Mutating a nanobody against a Dyadobacter DUF7683 protein

The target was a DUF7683 domain-containing protein from Dyadobacter.

Target sequence: MKIKRVIFVYDKTNEDLIDEILIDISIESLKSIFTPYEDDPNLIMSYDITEEQTSQLQLFKSIDFDFLNNIYQMECYQE

Starting nanobody, numbered sequentially: EVQLVESGGGVVQPGGSLRLSCVASRIKISRRSMAWYRQTPGNQRDWLATISGLGHAVYADSVKGRFTVSRDNAKNTVYLQMNSLRPEDTALYYCRDGRYGYWGQGTLVTVSS

Modelled complex:
Amino acid sequence: MKIKRVIFVYDKTNEDLIDEILIDISIESLKSIFTPYEDDPNLIMSYDITEEQTSQLQLFKSIDFDFLNNIYQMECYQE
Amino acid sequence: EVQLVESGGGVVQPGGSLRLSCVASRIKISRRSMAWYRQTPGNQRDWLATISGLGHAVYADSVKGRFTVSRDNAKNTVYLQMNSLRPEDTALYYCRDGRYGYWGQGTLVTVSS
Repeated sequence: MKIKRVIFVYDKTNEDLIDEILIDISIESLKSIFTPYEDDPNLIMSYDITEEQTSQLQLFKSIDFDFLNNIYQMECYQE
Repeated sequence: EVQLVESGGGVVQPGGSLRLSCVASRIKISRRSMAWYRQTPGNQRDWLATISGLGHAVYADSVKGRFTVSRDNAKNTVYLQMNSLRPEDTALYYCRDGRYGYWGQGTLVTVSS
């Protein structure tokens, strides 16, 4: 299974997708940032990114989060 | 209260097709991943497919190429198109929301040889 991981950036007001940020972070590092849902050990589902995750994510990728205006979700898809 | 209701199950011959639906109420599925699982008696639920909020899909190897997940956010509905069905696909099929972990009641699919 080839999986690409990405942060989708949505405008909070109109819900448009306004950016996609490719992330190249190991599954083990992602598990230290996000707590997997019990039935999702490989982080296949959508995970909200809130202020709790930002300090850890920024160790791997410089991202200018704007939670006032945007919603951020970590997602994956198959290549 | 939040509800996910699966439908479209039934009895089909091997090689046949079915289309399952999962209608959500009291939760909007826009911008949320949704997933399909199945379960046989005495076993854990097996993950089959996940569809992202934008319609990007991920499949388990056992169903890739035969099953297609899709969504219609206006109808608050997720679908599972199942083609080339085999007797081993006989199971209770569930949908699950990817954020809060709500489950539906399941819809039974029987593939008779």

All structures and binding outcomes here were computed, and none were measured.

In trial 1, Ser52Asn/Leu54Gly/His56Arg in CDR2 made predicted binding far stronger. The starting nanobody could not be placed reliably on the target. Now Asn52 lay against target Phe8 and Glu75 and hydrogen-bonded to the Cys76 backbone, Gly54 grazed target Phe8 and Leu17, and Arg56 formed a salt bridge with target Glu20 while resting on Tyr77. Charge pairing and reduced bulk may both have helped. This became the current lead.

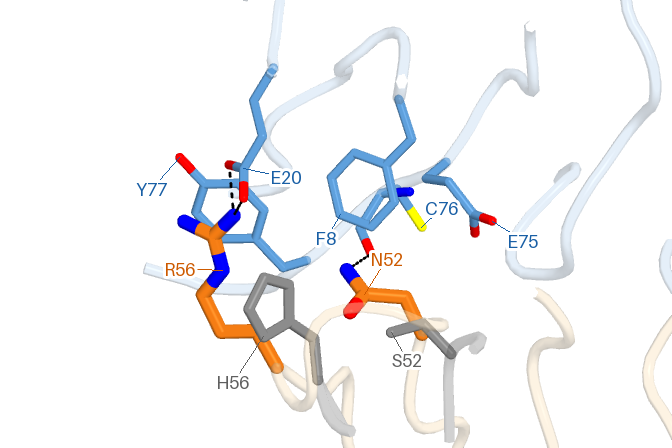
Ser52Asn and His56Arg, with old side chains gray and new ones orange, beside target Phe8, Glu20, Glu75, Cys76 and Tyr77 in blue. The close-ups each come from a single predicted structure, whose polar contacts are dashed; the text counts only contacts that most of the models share.

In trial 2, the Ser30Lys/Arg99Tyr form was predicted to perform better than the current lead. In CDR1, Lys30 reached an acidic target loop that serine had only brushed, pairing with Asp16, touching Glu15 and bonding to the Asn14 backbone. In CDR3, Tyr99 replaced a salt bridge to target Asp48 with a hydrogen bond and packing. Binder Lys28 lost its salt bridge to target Glu15. Both mutations were carried forward.

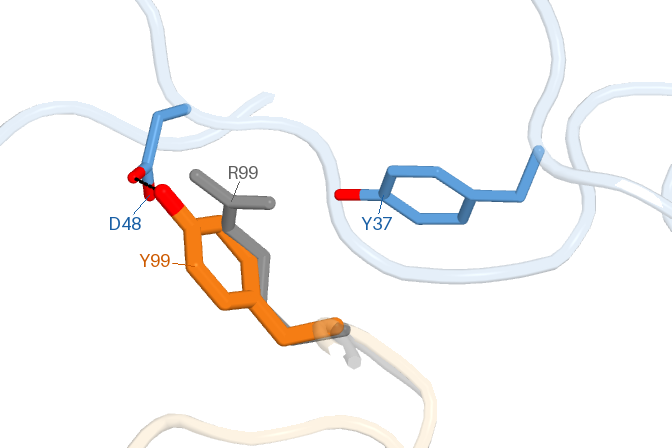
Arg99Tyr with target Tyr37 and Asp48.

Given Ser33Ile/Gly53Met in trial 3, the model expected greatly diminished binding. No dependable pose remained. Binder Ser33 had been hydrogen-bonded to target Ser46, and Gly53 had sat beside target Phe8, Tyr10 and Glu75, so either larger side chain may have lacked room. Neither was kept.

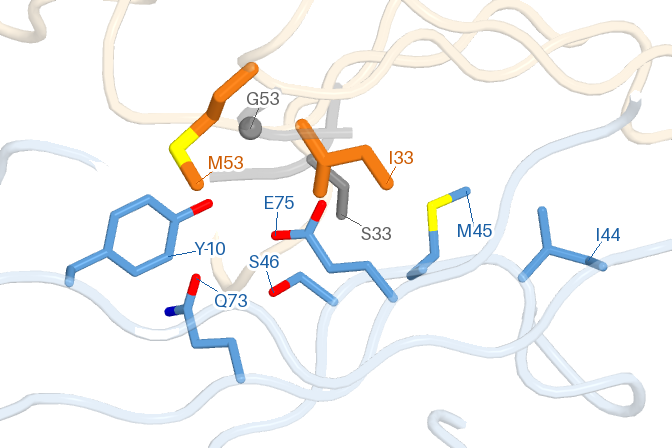
Ser33Ile and Gly53Met with target Tyr10, Met45, Ser46 and Glu75.

Trial 4, Ser33Ala/Gly54Ala/Ala57Pro, left predicted affinity about as it was. Ala33 gave up the serine hydroxyl but kept its backbone bond to target Ser46, Ala54 met target Phe8, and Pro57 preserved the main-chain bond with target Gln78. Contacts gained elsewhere brought no net benefit, and the current lead stayed.

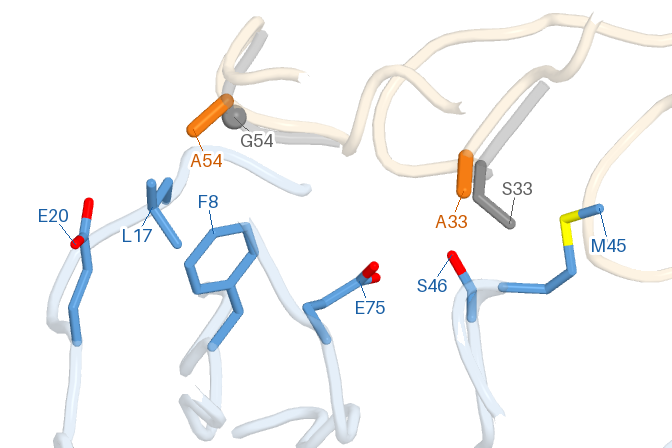
Ser33Ala and Gly54Ala with target Phe8, Leu17, Met45 and Ser46.

In trial 5, Gly53Thr/Gly54Asn made modelled binding weaker. Where the CDR2 glycines had made only light contact, both replacements packed against target Phe8, with Thr53 hydrogen-bonding to target Tyr10 and Glu75, and Asn54 to target Glu20. These added contacts did not explain the decline; perhaps the loop needed glycine's backbone freedom. The pair was dropped.

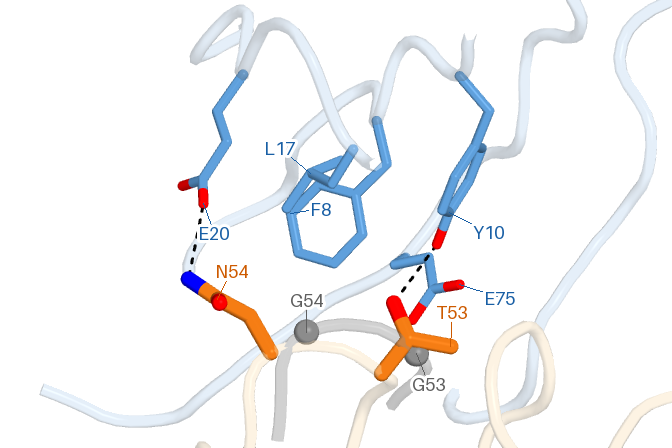
Gly53Thr and Gly54Asn with target Phe8, Tyr10, Leu17, Glu20 and Glu75.

In trial 6, the Arg32His/Ser33Ala/Ala57Pro form performed far better in the model and became the current lead. His32, like arginine, only skimmed target Ser46, while Ala33 and Pro57 kept their backbone bonds. Elsewhere, the backbones of binder Arg31 and Gly98 gained bonds to target Gln73 and Ser46 respectively, binder Trp47 met target Ile44, and binder Arg96 left target Met45. Comparison with trial 4 suggested that His32 helped CDR1 settle, although that trial also carried Gly54Ala, so the effect was not isolated.

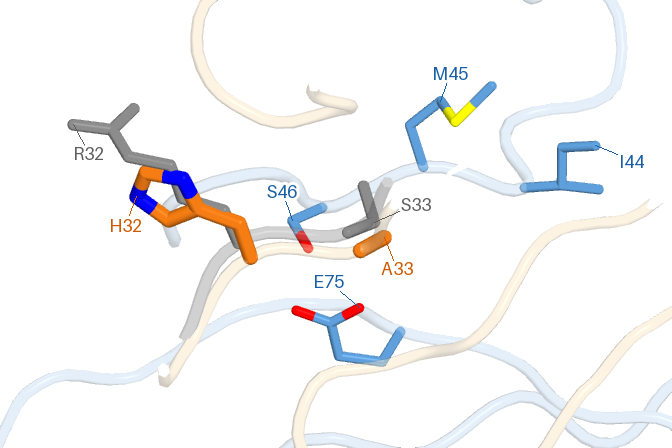
Arg32His and Ser33Ala with target Ile44, Met45, Ser46 and Glu75.

With Asn52Tyr/Tyr99Thr in trial 7, expected binding was diminished. Tyr52 spread over target Phe8, Ile44, Glu75 and Cys76, trading a hydrogen bond to the Cys76 backbone for one to Ile44. Thr99 lost target Ser46 and Asp48, bonding instead to target Tyr37. Binder Arg31 and Ala33 also lost backbone bonds, suggesting that the extra packing came at a cost to CDR1. The current lead was retained.

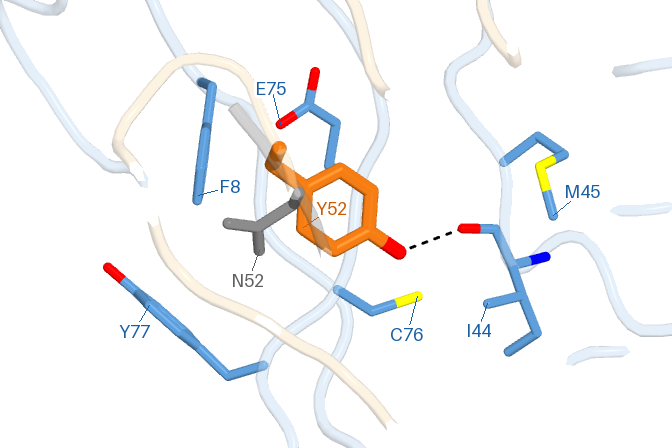
Asn52Tyr with target Phe8, Ile44, Glu75 and Cys76.

Trial 8, His32Asn/Tyr59His/Tyr99Trp, sharply weakened predicted affinity and was set aside. Contacts at binder positions 32 and 59 were unchanged. Trp99 reached target Gln73 but lost tyrosine's hydrogen bond to Asp48, and binder Gly98 lost its main-chain bond with target Ser46. The larger ring may have displaced CDR3, though removing His32 could also have mattered.

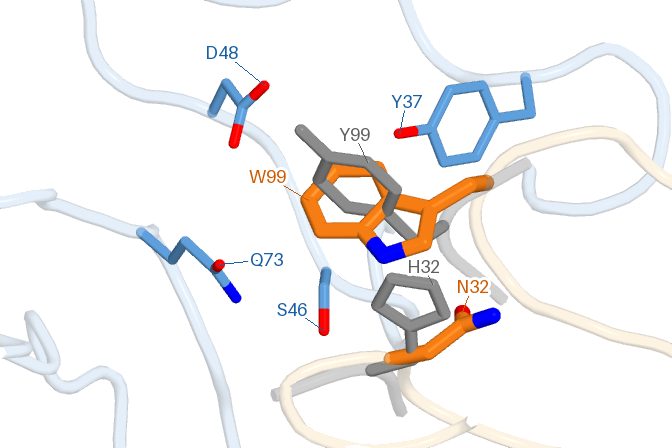
Tyr99Trp and His32Asn with target Tyr37, Ser46, Asp48 and Gln73.

In trial 9, Gly53Gln/Gly98Asn made computed binding far weaker. The complex could no longer be modelled with confidence. Gly53 had lain beside target Phe8 and Tyr10, and Gly98 against the target Ser46 backbone, so crowding at either site was plausible. Both glycines stayed.

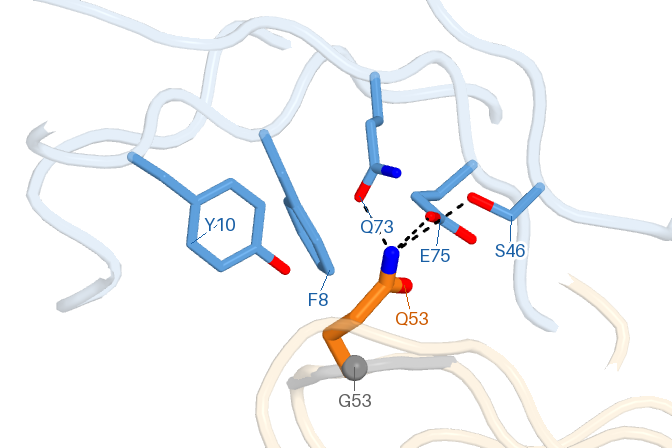
Gly53Gln with target Phe8, Tyr10, Gln73 and Glu75.

In trial 10, the Arg31His/Gly54Ser form was predicted to perform worse than the current lead. Arg31 had formed salt bridges with target Glu15 and Asp48 and hydrogen bonds with Gln73. The shorter, mostly neutral histidine held only target Tyr10 and Glu15, and neighboring Lys30 lost its bonds to the acidic loop. Ser54 packed against target Phe8. Either mutation could have been responsible, and neither was kept.

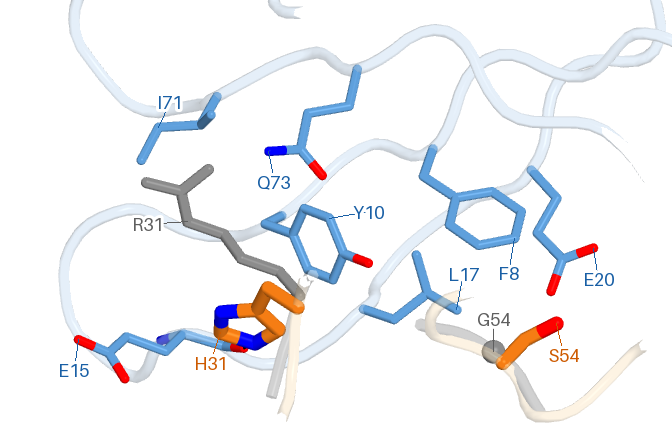
Arg31His and Gly54Ser with target Phe8, Tyr10, Glu15, Ile71 and Gln73.

Given Arg31Asp/Val58Thr/Tyr59His in trial 11, the model expected much poorer binding. Asp31 lost arginine's salt bridges and sat close to target Asp16, where repulsion was likely. Thr58 gave up valine's packing with target Ile3, Cys76 and Tyr77, contacting Ile44 and Gln78, while His59 kept its backbone bond. Binder Ala33 also lost its bond to target Ser46. The current lead stood.

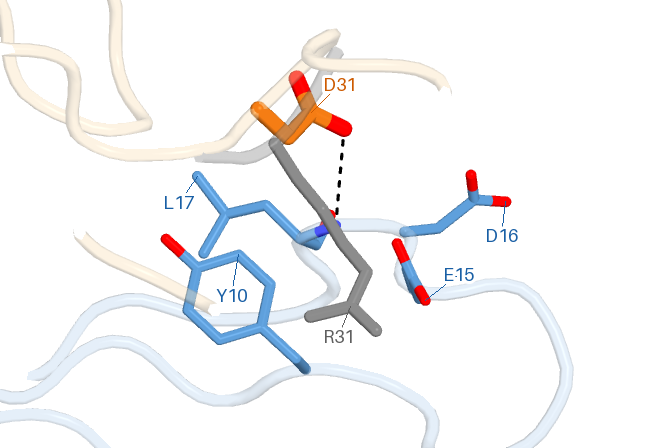
Arg31Asp, with the old binder laid onto the new pose, beside target Tyr10, Glu15, Asp16 and Leu17.

Trial 12, Ala35Tyr/Gly53Arg/Arg96Lys, greatly reduced predicted affinity and was discarded. It gave no trustworthy pose. Ala35 had rested on target Met45, and Arg96 had bonded to the target Glu38 backbone. The large increases in size at binder positions 35 and 53 seemed likelier causes than the conservative change to lysine.

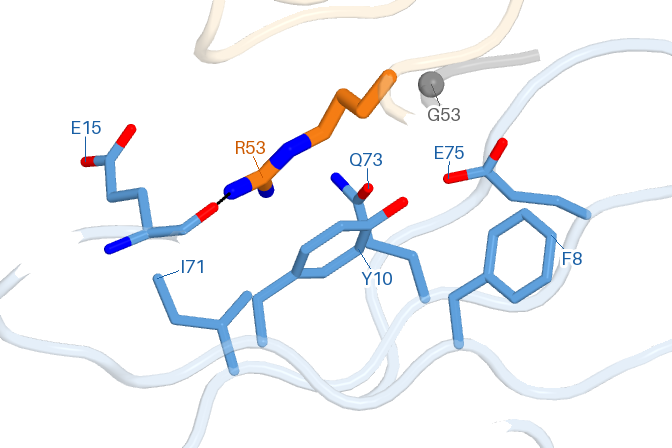
Gly53Arg with target Phe8, Tyr10, Gln73 and Glu75.

In trial 13, Lys30Asp/Tyr59Ser/Tyr99Leu made little difference to predicted binding. Asp30 had no lasting target contact, Ser59 kept the backbone bond to target Gln78, and Leu99 lost target Asp48 but stayed on Ser46 and gained a backbone bond to target Tyr37. The polar contacts of Lys30 and Tyr99 therefore appeared dispensable in this combination. The current lead was unchanged.

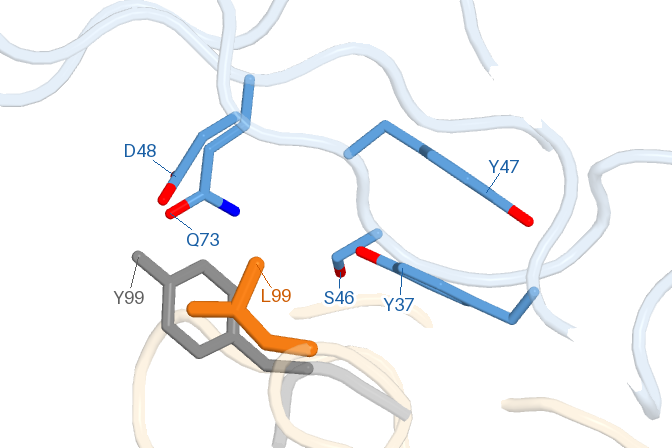
Tyr99Leu with target Tyr37, Ser46 and Asp48.

In trial 14, the Lys30His/Tyr59His form was modelled on a par with the current lead and was not adopted. His30 hydrogen-bonded to target Glu15 in place of lysine's links to Asn14 and Asp16. His59 still held target Gln78 through its backbone, which probably explained why the side chain there could vary.

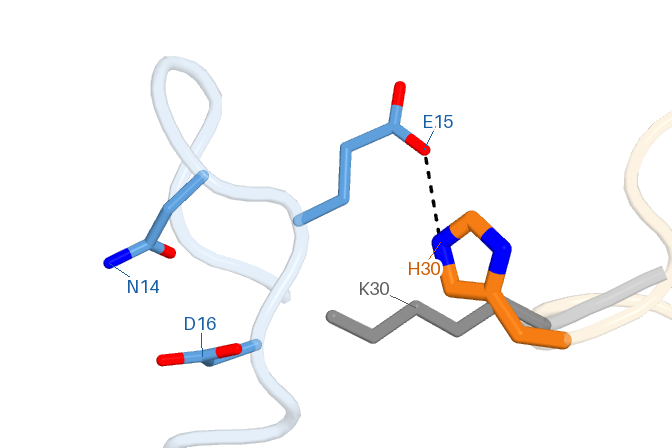
Lys30His with target Asn14, Glu15 and Asp16.

With Lys30Glu/Tyr59Arg/Gly98Leu in trial 15, expected binding fell steeply. No reliable placement emerged. Glu30 might have been repelled by the acidic target loop, but aspartate had been tolerated there. Leu98 was the stronger suspect, since trial 9 had also lost its pose when this glycine next to target Ser46 was replaced. The mutations were dropped.

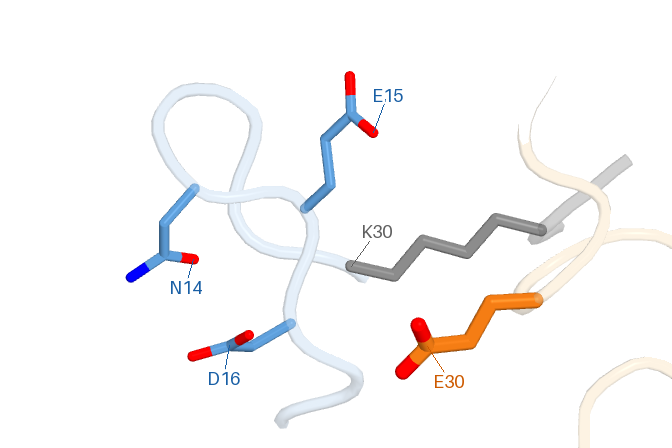
Lys30Glu with target Asn14, Glu15 and Asp16.

Trial 16, Thr50Arg/Gly54Leu/Tyr99Phe, severely weakened computed affinity. In CDR2, Thr50 had touched only target Ile44, whereas arginine also engaged Met45 and Cys76 and paired with Glu75. Leu54 lay on target Phe8 and Leu17. However, Phe99 left target Ser46 and Asp48 for Gln73, and binder Arg31 lost target Ile71 and Gln73. Added bulk may have shifted the other loops. The current lead remained.

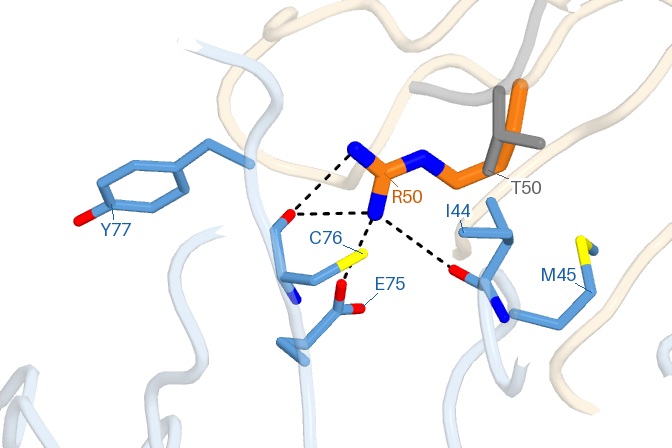
Thr50Arg with target Ile44, Met45, Glu75 and Cys76.

In trial 17, Ala35Val/Arg56Met/Arg96Lys made predicted binding essentially no different. Val35 still fitted against target Met45. Met56 lost the salt bridge to target Glu20 but lay against the Phe8 and Tyr77 rings, and Lys96 exchanged a bond to the target Glu38 backbone for a salt bridge with Asp39. Gains and losses may have balanced, and nothing was carried forward.

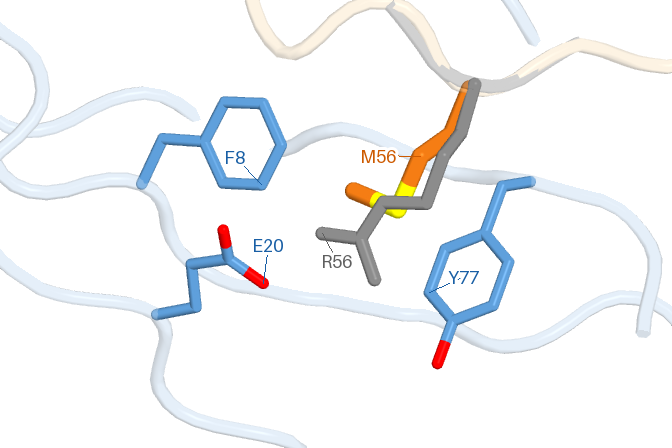
Arg56Met with target Phe8, Glu20 and Tyr77.

In trial 18, the Arg31Pro/Thr50Ser/Gly53Asp form was predicted to roughly match the current lead, which stayed. Pro31 lost the salt bridges but made backbone bonds to target Tyr10 and Gln73. Ser50 scarcely reached target Ile44, and Asp53 hydrogen-bonded to target Tyr10. Unlike histidine and aspartate at position 31, proline preserved the link to target Gln73, suggesting that backbone placement could matter as much as charge.

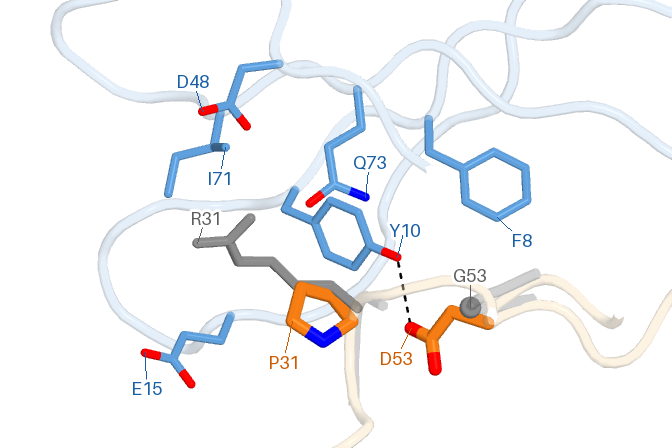
Arg31Pro and Gly53Asp with target Tyr10, Glu15, Asp48 and Gln73.

The best design overall came from trial 6 and was predicted to bind far better than the start. It carried Ser30Lys/Arg32His/Ser33Ala/Ser52Asn/Leu54Gly/His56Arg/Ala57Pro/Arg99Tyr.

Final sequence: EVQLVESGGGVVQPGGSLRLSCVASRIKIKRHAMAWYRQTPGNQRDWLATINGGGRPVYADSVKGRFTVSRDNAKNTVYLQMNSLRPEDTALYYCRDGYYGYWGQGTLVTVSS

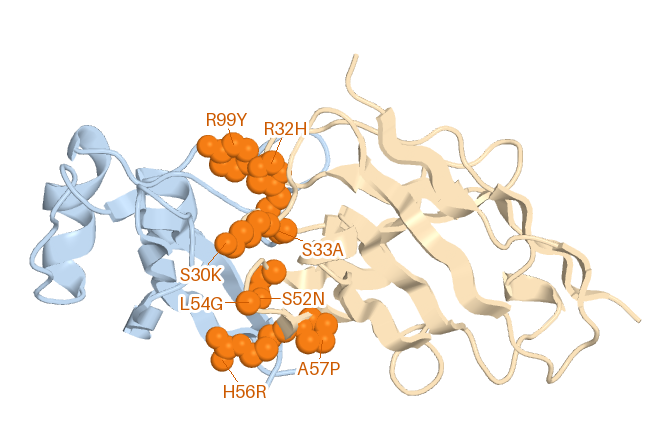
The final complex, with the target pale blue, the binder pale orange and side chains that differ from the start as orange spheres.

The predictions favored a binder whose backbone lay close to the target, with position 31 bonded to target Gln73, positions 33 and 98 to target Ser46, and positions 57 and 59 to target Gln78. Around these bonds, small side chains at 33 and 35 and framework Tyr37 covered target Met45, binder Trp47 and Thr50 covered target Ile44, and hydrophobic Val58 lay along the target's last strand. The preferred design also had His32, a compact polar Asn52, and glycines at 53, 54 and 98.

Basic residues at binder positions 30, 31 and 56 complemented the acidic target surface, although aspartate or histidine at 30, proline at 31 and methionine at 56 were tolerated in combination. Position 99 accepted tyrosine or leucine, and 59 was permissive. The predictions disfavored designs with long side chains at 53, replacement of Gly98, aspartate at 31, or much added bulk at 33, 35, 50, 52 or 54, though all these were inferred from grouped mutations. Extra side-chain contacts did not pay off when the backbone bonds were lost.